Mutating a nanobody against a thioredoxin family protein

The target is a thioredoxin family protein from a Flavobacteriaceae bacterium.

Target sequence: MARFGDLIDIEVPVLLEFYIEQDEISNTMYPVLKDVANALGKKAKVIKIDLEKNNKLAEALRIKGAPTLMIYKRGEMKWRQSGDEDANSLIDRLKDFCEN

Starting nanobody sequence: QVQLVESGGGLVQAGGSLRLSCAASGAVSSLSAMTWFRQAPGKEREFVAAVGLASGYATYLPSVKGRFTISRDNAKNTVYLQMSSLKPEDTAVYYCGGVDRSGWSYKDRYKYWGQGTQVTVSS

A model of the two together, with the target as the first chain:
């Protein structure tokens, strides 16, 4: 996997989902993230990170469970939440960071 | 602590319908999702459906997709399982589960369970 810093240090906001493979709750986030990506196109980036394959990163970010959602822009964390979220709420949050 | 109480089970003929309810109480803000599992005699507990409490999106066991619908009423901290076109193979004890928004392991996340409600589908 590319270095985490490279993934989050870009000019558009980055929405991250930390998920567990074959977790029934993480599966409910799939259509949410699809809707976000469709709505924002190239104005934002959506990245999914397998929590179990990235243990050291998860510990460094003090992730407490899945799904965990984060928004970064230019390498800085702008928001995080433990648990799921609806697409419209995520789109609205990402739009706040699309304009600079 | 979260407490879960199921209701709505019963005896129904094949082709019939039932609506199960699961009311959550206690520290309900700790939940990210609610689920339904079922267990027939001599079989392992089987996932049936889940709904994200914030997203409202649902996932289903393939064999029940199109026949069962999970829904939520966040104001009442209650989820429902509307079961239609019931078959004898749907006979089981149905368990409501609550999924903690934190924790890394399945055990730590899927730790709240109700007592179960019996669904019996006769031919």
């Amino acid at each position: 996997m590319a270095r985490f810093g490279d993934l989050i240090d870009i000019e558009v906001p980055v929405l991250l989902e930390f998920y567990i493979e074959q977790d029934e709750i993480s599966n409910t986030m799939y259509p949410v993230l699809k809707d976000v990506a469709n709505a924002l196109g190239k104005k934002a980036k959506v990245i999914k990170i397998d929590l179990e394959k990235n243990n050291k990163l998860a510990e460094a970010l003090r992730i407490k469970g899945a799904p965990t959602l984060m928004i970064y822009k230019r390498g800085e964390m702008k928001w995080r939440q433990s648990g799921d979220e609806d697409a419209n709420s995520l789109i609205d949050r990402l739009k706040d960071f699309c304009e600079n | 602590q979260v407490q879960l109480v199921e209701s709505g089970g019963g005896l129904v003929q094949a082709g019939g319908s039932l609506r199960l309810s699961c009311a959550a109480s206690g520290a309900v803000s700790s939940l990210s999702a609610m689920t339904w599992f079922r267990q027939a005699p001599g079989k392992e507990r089987e996932f049936v459906a889940a709904v994200g409490l914030a997203s409202g999106y649902a996932t289903y066991l393939p064999s029940v997709k199109g026949r069962f619908t999970i829904s939520r009423d966040n104001a009442k901290n209650t989820v429902y399982l509307q079961m239609s076109s019931l078959k004898p193979e749907d006979t089981a004890v149905y368990y409501c589960g609550g999924v903690d928004r934190s924790g890394w392991s399945y055990k730590d996340r899927y730790k709240y369970w109700g007592q179960g409600t019996q669904v019996t589908v006769s031919s």

Every structure and binding effect described here comes from computation, not measurement.

Does the binder mutation pair S55E and Y110P strengthen or weaken the complex with the target?

Result: It is predicted to weaken it. Binder S55 originally hydrogen bonds to target D84, and binder Y110 to target D23 and E24. The variant cannot be placed reliably, so its contacts are unknown. Glutamate brings negative charge toward an acidic loop and proline lacks tyrosine's hydroxyl, so either could be responsible.

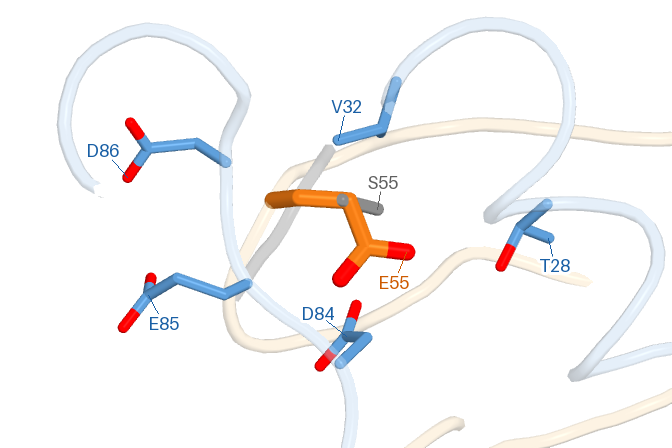
S55E laid onto the earlier pose, with the old side chain gray, the new one orange and target residues, including D84, E85 and D86, blue. Dashes in these pictures mark polar contacts in a single prediction; the text goes by what most predictions agree on, which may be fewer bonds.

Would S55D alone disrupt binding to the target?

Result: Yes, modelled binding suffers, and the starting design stays. Again no dependable pose emerges. Aspartate replaces a neutral partner of target D84 with a like charge, so repulsion from the target's D84, E85 and D86 is a reasonable inference.

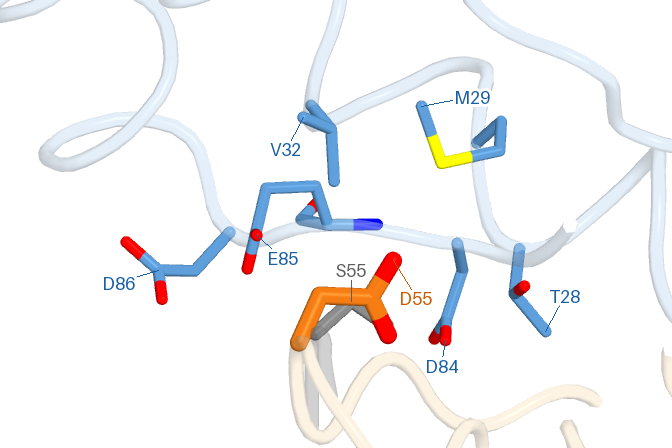
S55D laid onto the earlier pose, near target T28, D84 and D86.

Are S55G and W104Y together expected to increase the binder's affinity?

Result: No; little change is expected, and neither is kept. Glycine retains only the backbone hydrogen bond to target D84, while binder A54 gains contact with target E85. Tyrosine loses target A58 but, like tryptophan, rests against target L51, I63 and K64 and bonds to the I63 backbone. A smaller aromatic ring may suffice, although the two effects could also cancel.

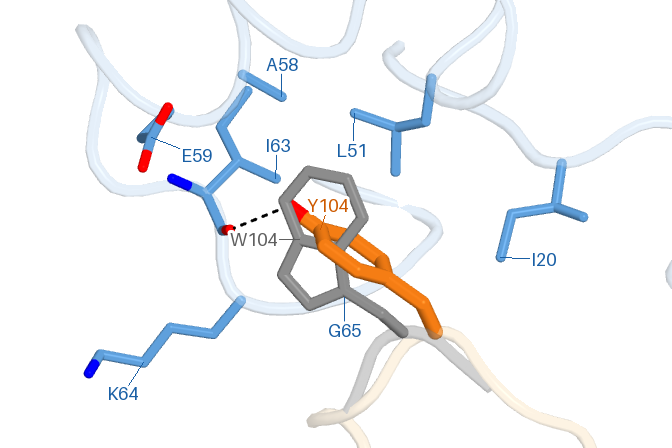
W104Y among target L51, A58, I63 and K64.

Which direction does binding move with R101L?

Result: Nowhere; predicted binding stays about flat, and arginine remains. Leucine trades a hydrogen bond to the backbone of target S82 for simple contact with that residue. New contacts elsewhere, including binder Y106 against target Q22, may compensate.

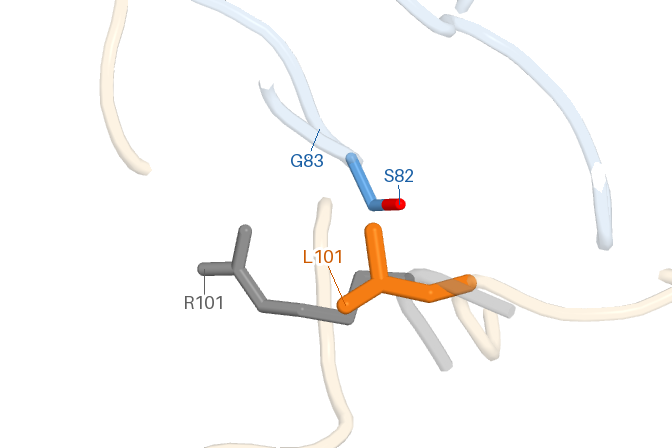
R101L beside target S82 and G83.

What does S55N do to the binder's affinity for the target?

Result: It raises predicted affinity greatly, giving the best design so far. Asparagine preserves serine's bonds to target D84 and also reaches a target helix, hydrogen bonding to the side chain and backbone of T28 and touching V32. Its neutral amide can both donate and accept hydrogen bonds, which probably lets it bridge helix and acidic loop without repulsion. Elsewhere, binder T59 gains a bond to the target E24 backbone, and binder Y110 loses one to target D23.

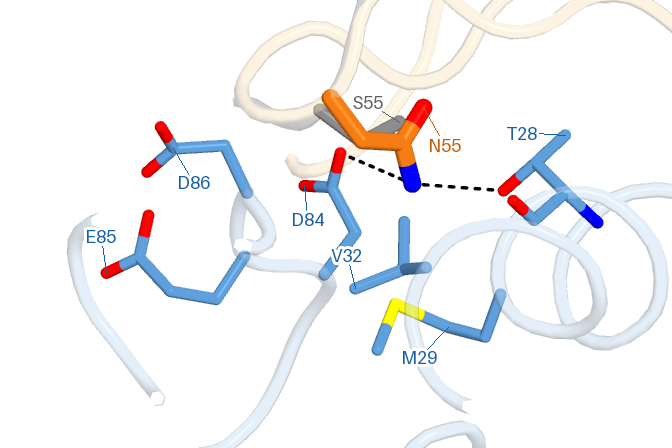
S55N with target T28, V32 and D84.

Would dropping S102D from the panel mean missing a better binder?

Result: Yes; it is predicted to bind better, and it joins S55N in the best design so far. Serine only grazes target K64 and G65, whereas aspartate lies against K64 and hydrogen bonds to target S82. The nearby lysine plausibly makes negative charge welcome here. The gain comes although binder Y110 loses a bond to target E24.

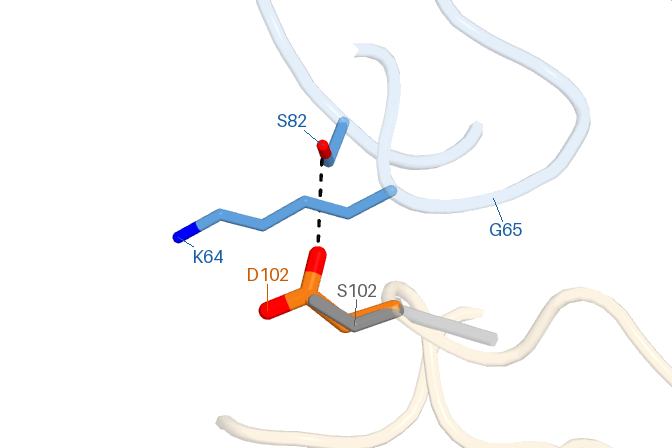
S102D with target K64, G65 and S82.

Does A33T strengthen or weaken the complex?

Result: It weakens the modelled complex severely and is discarded. Both alanine and threonine touch target I25, but binder W104 now loses contact with target A58 and its bond to the target I63 backbone. The larger, branched side chain may crowd I25 and shift the binder.

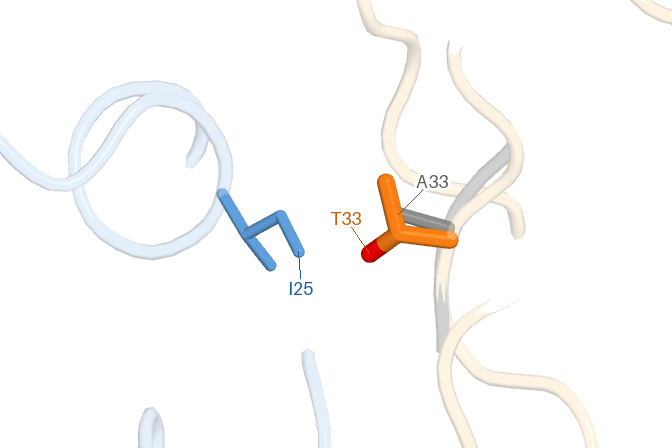
A33T beside target I25.

Would V99H with R101K disrupt binding?

Result: Yes, predicted binding declines, so the pair is set aside. Histidine touches target I25 as valine does, but is bulkier and more polar. Lysine still touches target S82 yet lacks arginine's bond to its backbone, and binder W104 loses its bond to target I63. This trial cannot divide the blame between the mutations.

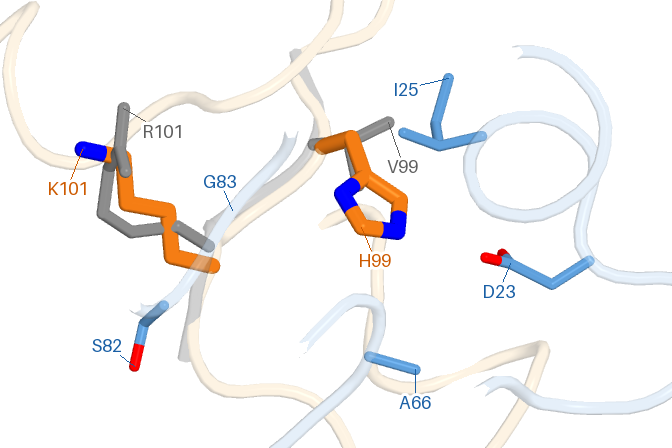
V99H and R101K near target I25 and S82.

Is T59I expected to increase affinity for the target?

Result: No; a decrease is expected, and the best design so far stands. Threonine touches target E24 and N27 and hydrogen bonds to the E24 backbone. Isoleucine, having no hydroxyl, keeps only N27, and binder W104 also lets go of target I63. These losses apparently outweigh new bonds elsewhere, including those from binder S32 to target D84.

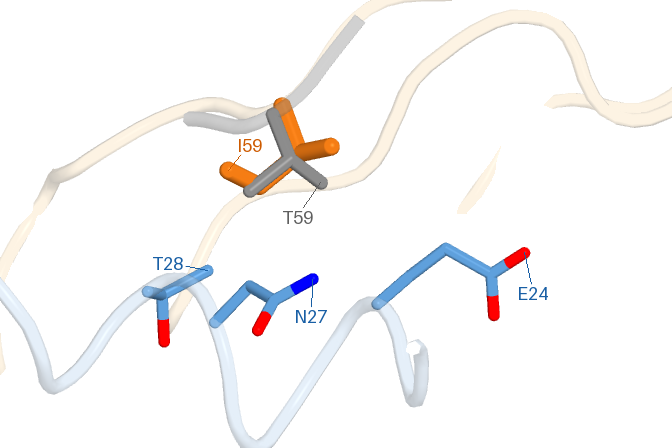
T59I beside target E24, N27 and T28.

Which direction does binding move with Y57S and R101F?

Result: Downward in the prediction, so neither is carried forward. Binder Y57 lies along target T28, P31 and V32 and hydrogen bonds to target D35; serine reaches only T28. Phenylalanine gives up the bond to the target S82 backbone but touches more of the target, including K64, G65 and A66. Losing tyrosine's hold on the helix is a plausible cause, though it is not tested alone.

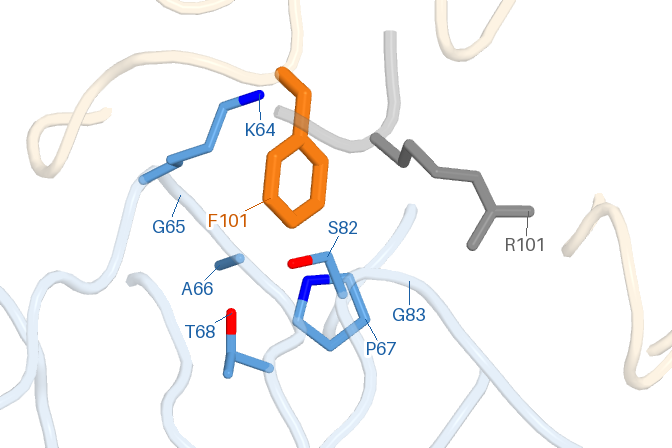
R101F among target K64, G65, A66, S82 and G83.

What does G52A do to affinity?

Result: It lowers computed affinity sharply, and glycine stays. Glycine scarcely meets target T28 and D84, while alanine sits against both. Hydrogen bonds vanish around it, from binder L53, Y57 and T59 to target D84, D35 and E24, respectively. The added methyl group seems to wedge the surfaces apart.

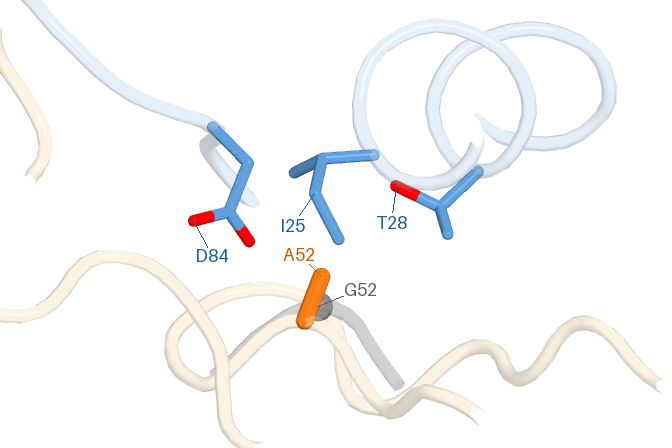
G52A with target I25, T28 and D84.

Would leaving out the combination of A33G and T59I mean missing a better binder?

Result: Yes; predicted binding improves, and both enter the best design so far. Glycine only brushes target I25, which alanine rests against, and isoleucine again keeps just target N27. Binder A50 now touches target E24 and binder Y110 bonds to it, though binder W104 loses target I63 and K64. Since T59I alone fares worse on the same design, A33G appears to make the difference, at least alongside isoleucine, perhaps by making room for I25.

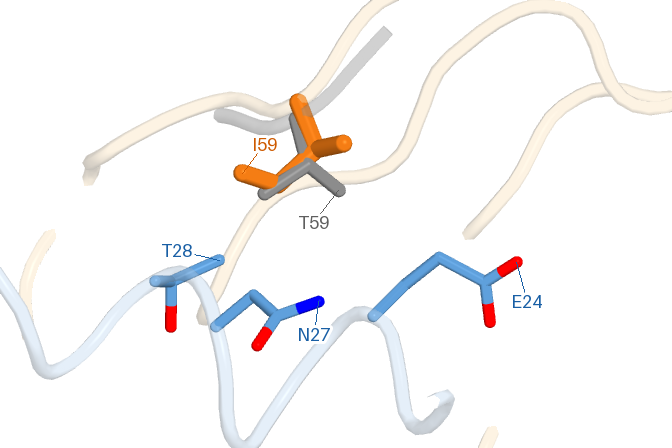
T59I, here paired with A33G, beside target E24, N27 and T28.

Does the reversal N55S strengthen or weaken the complex?

Result: It weakens the predicted complex, so asparagine stays. Serine still hydrogen bonds to target D84, but loses the bond to target T28 and the packing against target V32, D84 and D86. That supports the idea that bridging helix and loop matters.

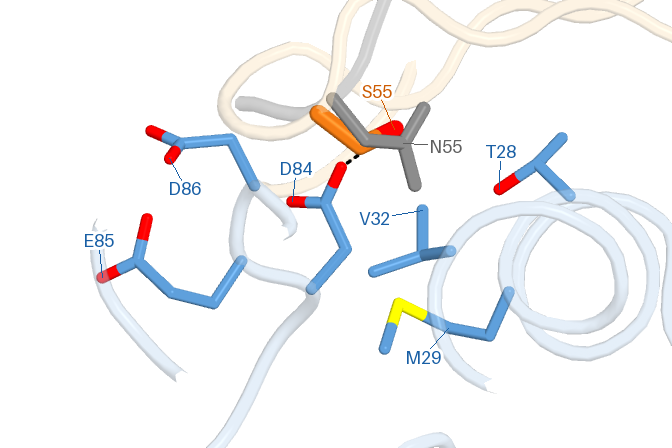
N55S with target T28, V32, D84 and D86.

Would G52I disrupt binding to the target?

Result: Yes, modelled binding is badly disrupted, and the mutation is rejected. Glycine lies just within reach of target I25, T28 and D84; the isoleucine variant has no trustworthy placement. As with alanine, the likely problem is lack of room.

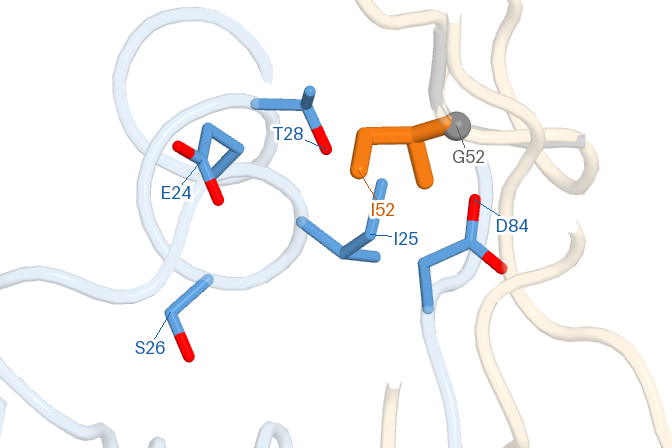
G52I laid onto the earlier pose, near target I25, T28 and D84.

Is N55V expected to increase affinity?

Result: No; a large decrease is expected, and asparagine is retained. Valine touches target T28, V32 and D84 and keeps the backbone bond to D84, but its side chain cannot hydrogen bond. Filling this polar site with a branched hydrocarbon probably leaves those partners unsatisfied.

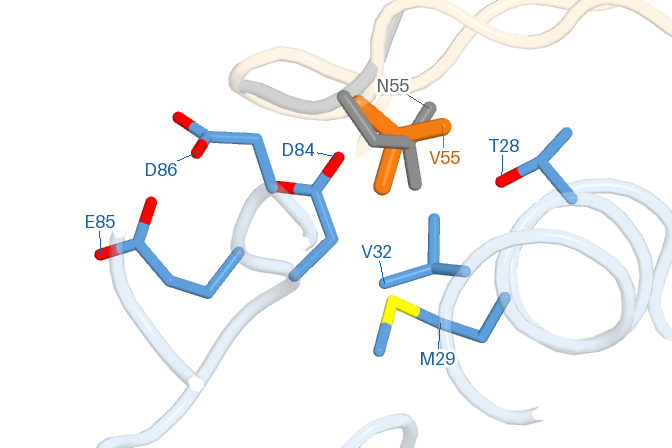
N55V with target T28, V32 and D84.

Which direction does binding move with A54I and Y110G?

Result: Nowhere much; the prediction holds level, and neither is adopted. Isoleucine keeps alanine's backbone bond to target D84 and its contacts with target D84 and E85, adding D86. Glycine loses tyrosine's bond to target E24 and makes no lasting contact. Both mutations may be mild, or a gain may offset a loss.

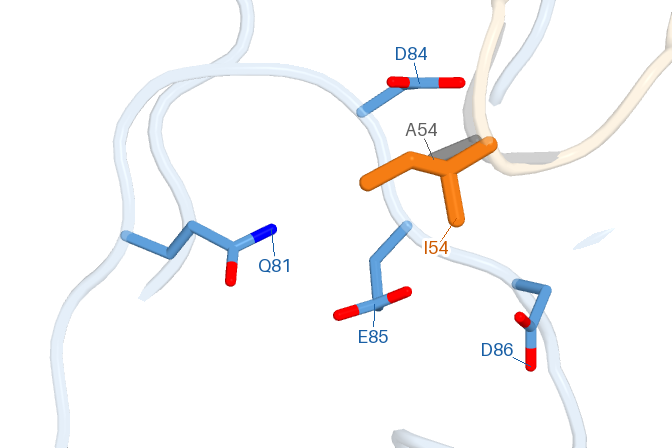
A54I beside target D84, E85 and D86.

The best design overall carries A33G, S55N, T59I and S102D. It is predicted to bind far better than the starting nanobody, with a confidently modelled interface.

Final sequence: QVQLVESGGGLVQAGGSLRLSCAASGAVSSLSGMTWFRQAPGKEREFVAAVGLANGYAIYLPSVKGRFTISRDNAKNTVYLQMSSLKPEDTAVYYCGGVDRDGWSYKDRYKYWGQGTQVTVSS

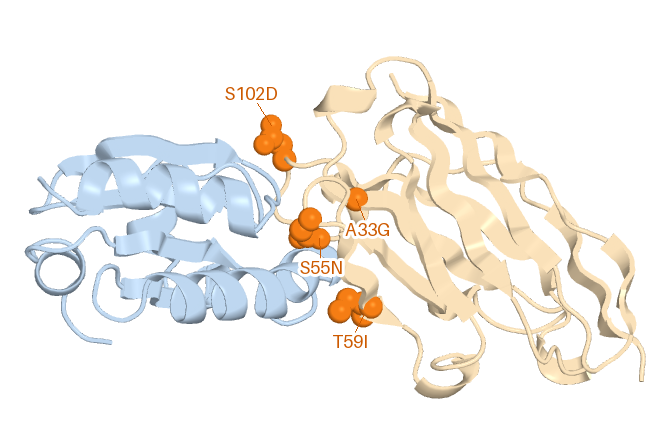
The final complex, with the target pale blue, the binder pale orange and side chains that differ from the start as orange spheres.

What, then, does this target want from a binder? The predictions favor a neutral amide at binder position 55, linking target T28 to D84, and aspartate at 102, beside target K64 and S82. They favor glycine at binder 52 and, in the company of I59, at 33; isoleucine at 59 shows no benefit alone.

The favored design also keeps binder Y57 as an aromatic ring along the target helix, V99 as a nonpolar partner for target I25, and R109 in a salt bridge with target D23. Binder W104 meets target L51, while backbone hydrogen bonds tie binder residues 53 to 55 to target D84 and binder G103 to target K64. These are modelled contacts whose individual worth is untested.

The predictions argue against an acid or valine at binder 55 and against added bulk at 33 or 52. Where the surfaces already fit closely, a new contact can cost the hydrogen bonds around it.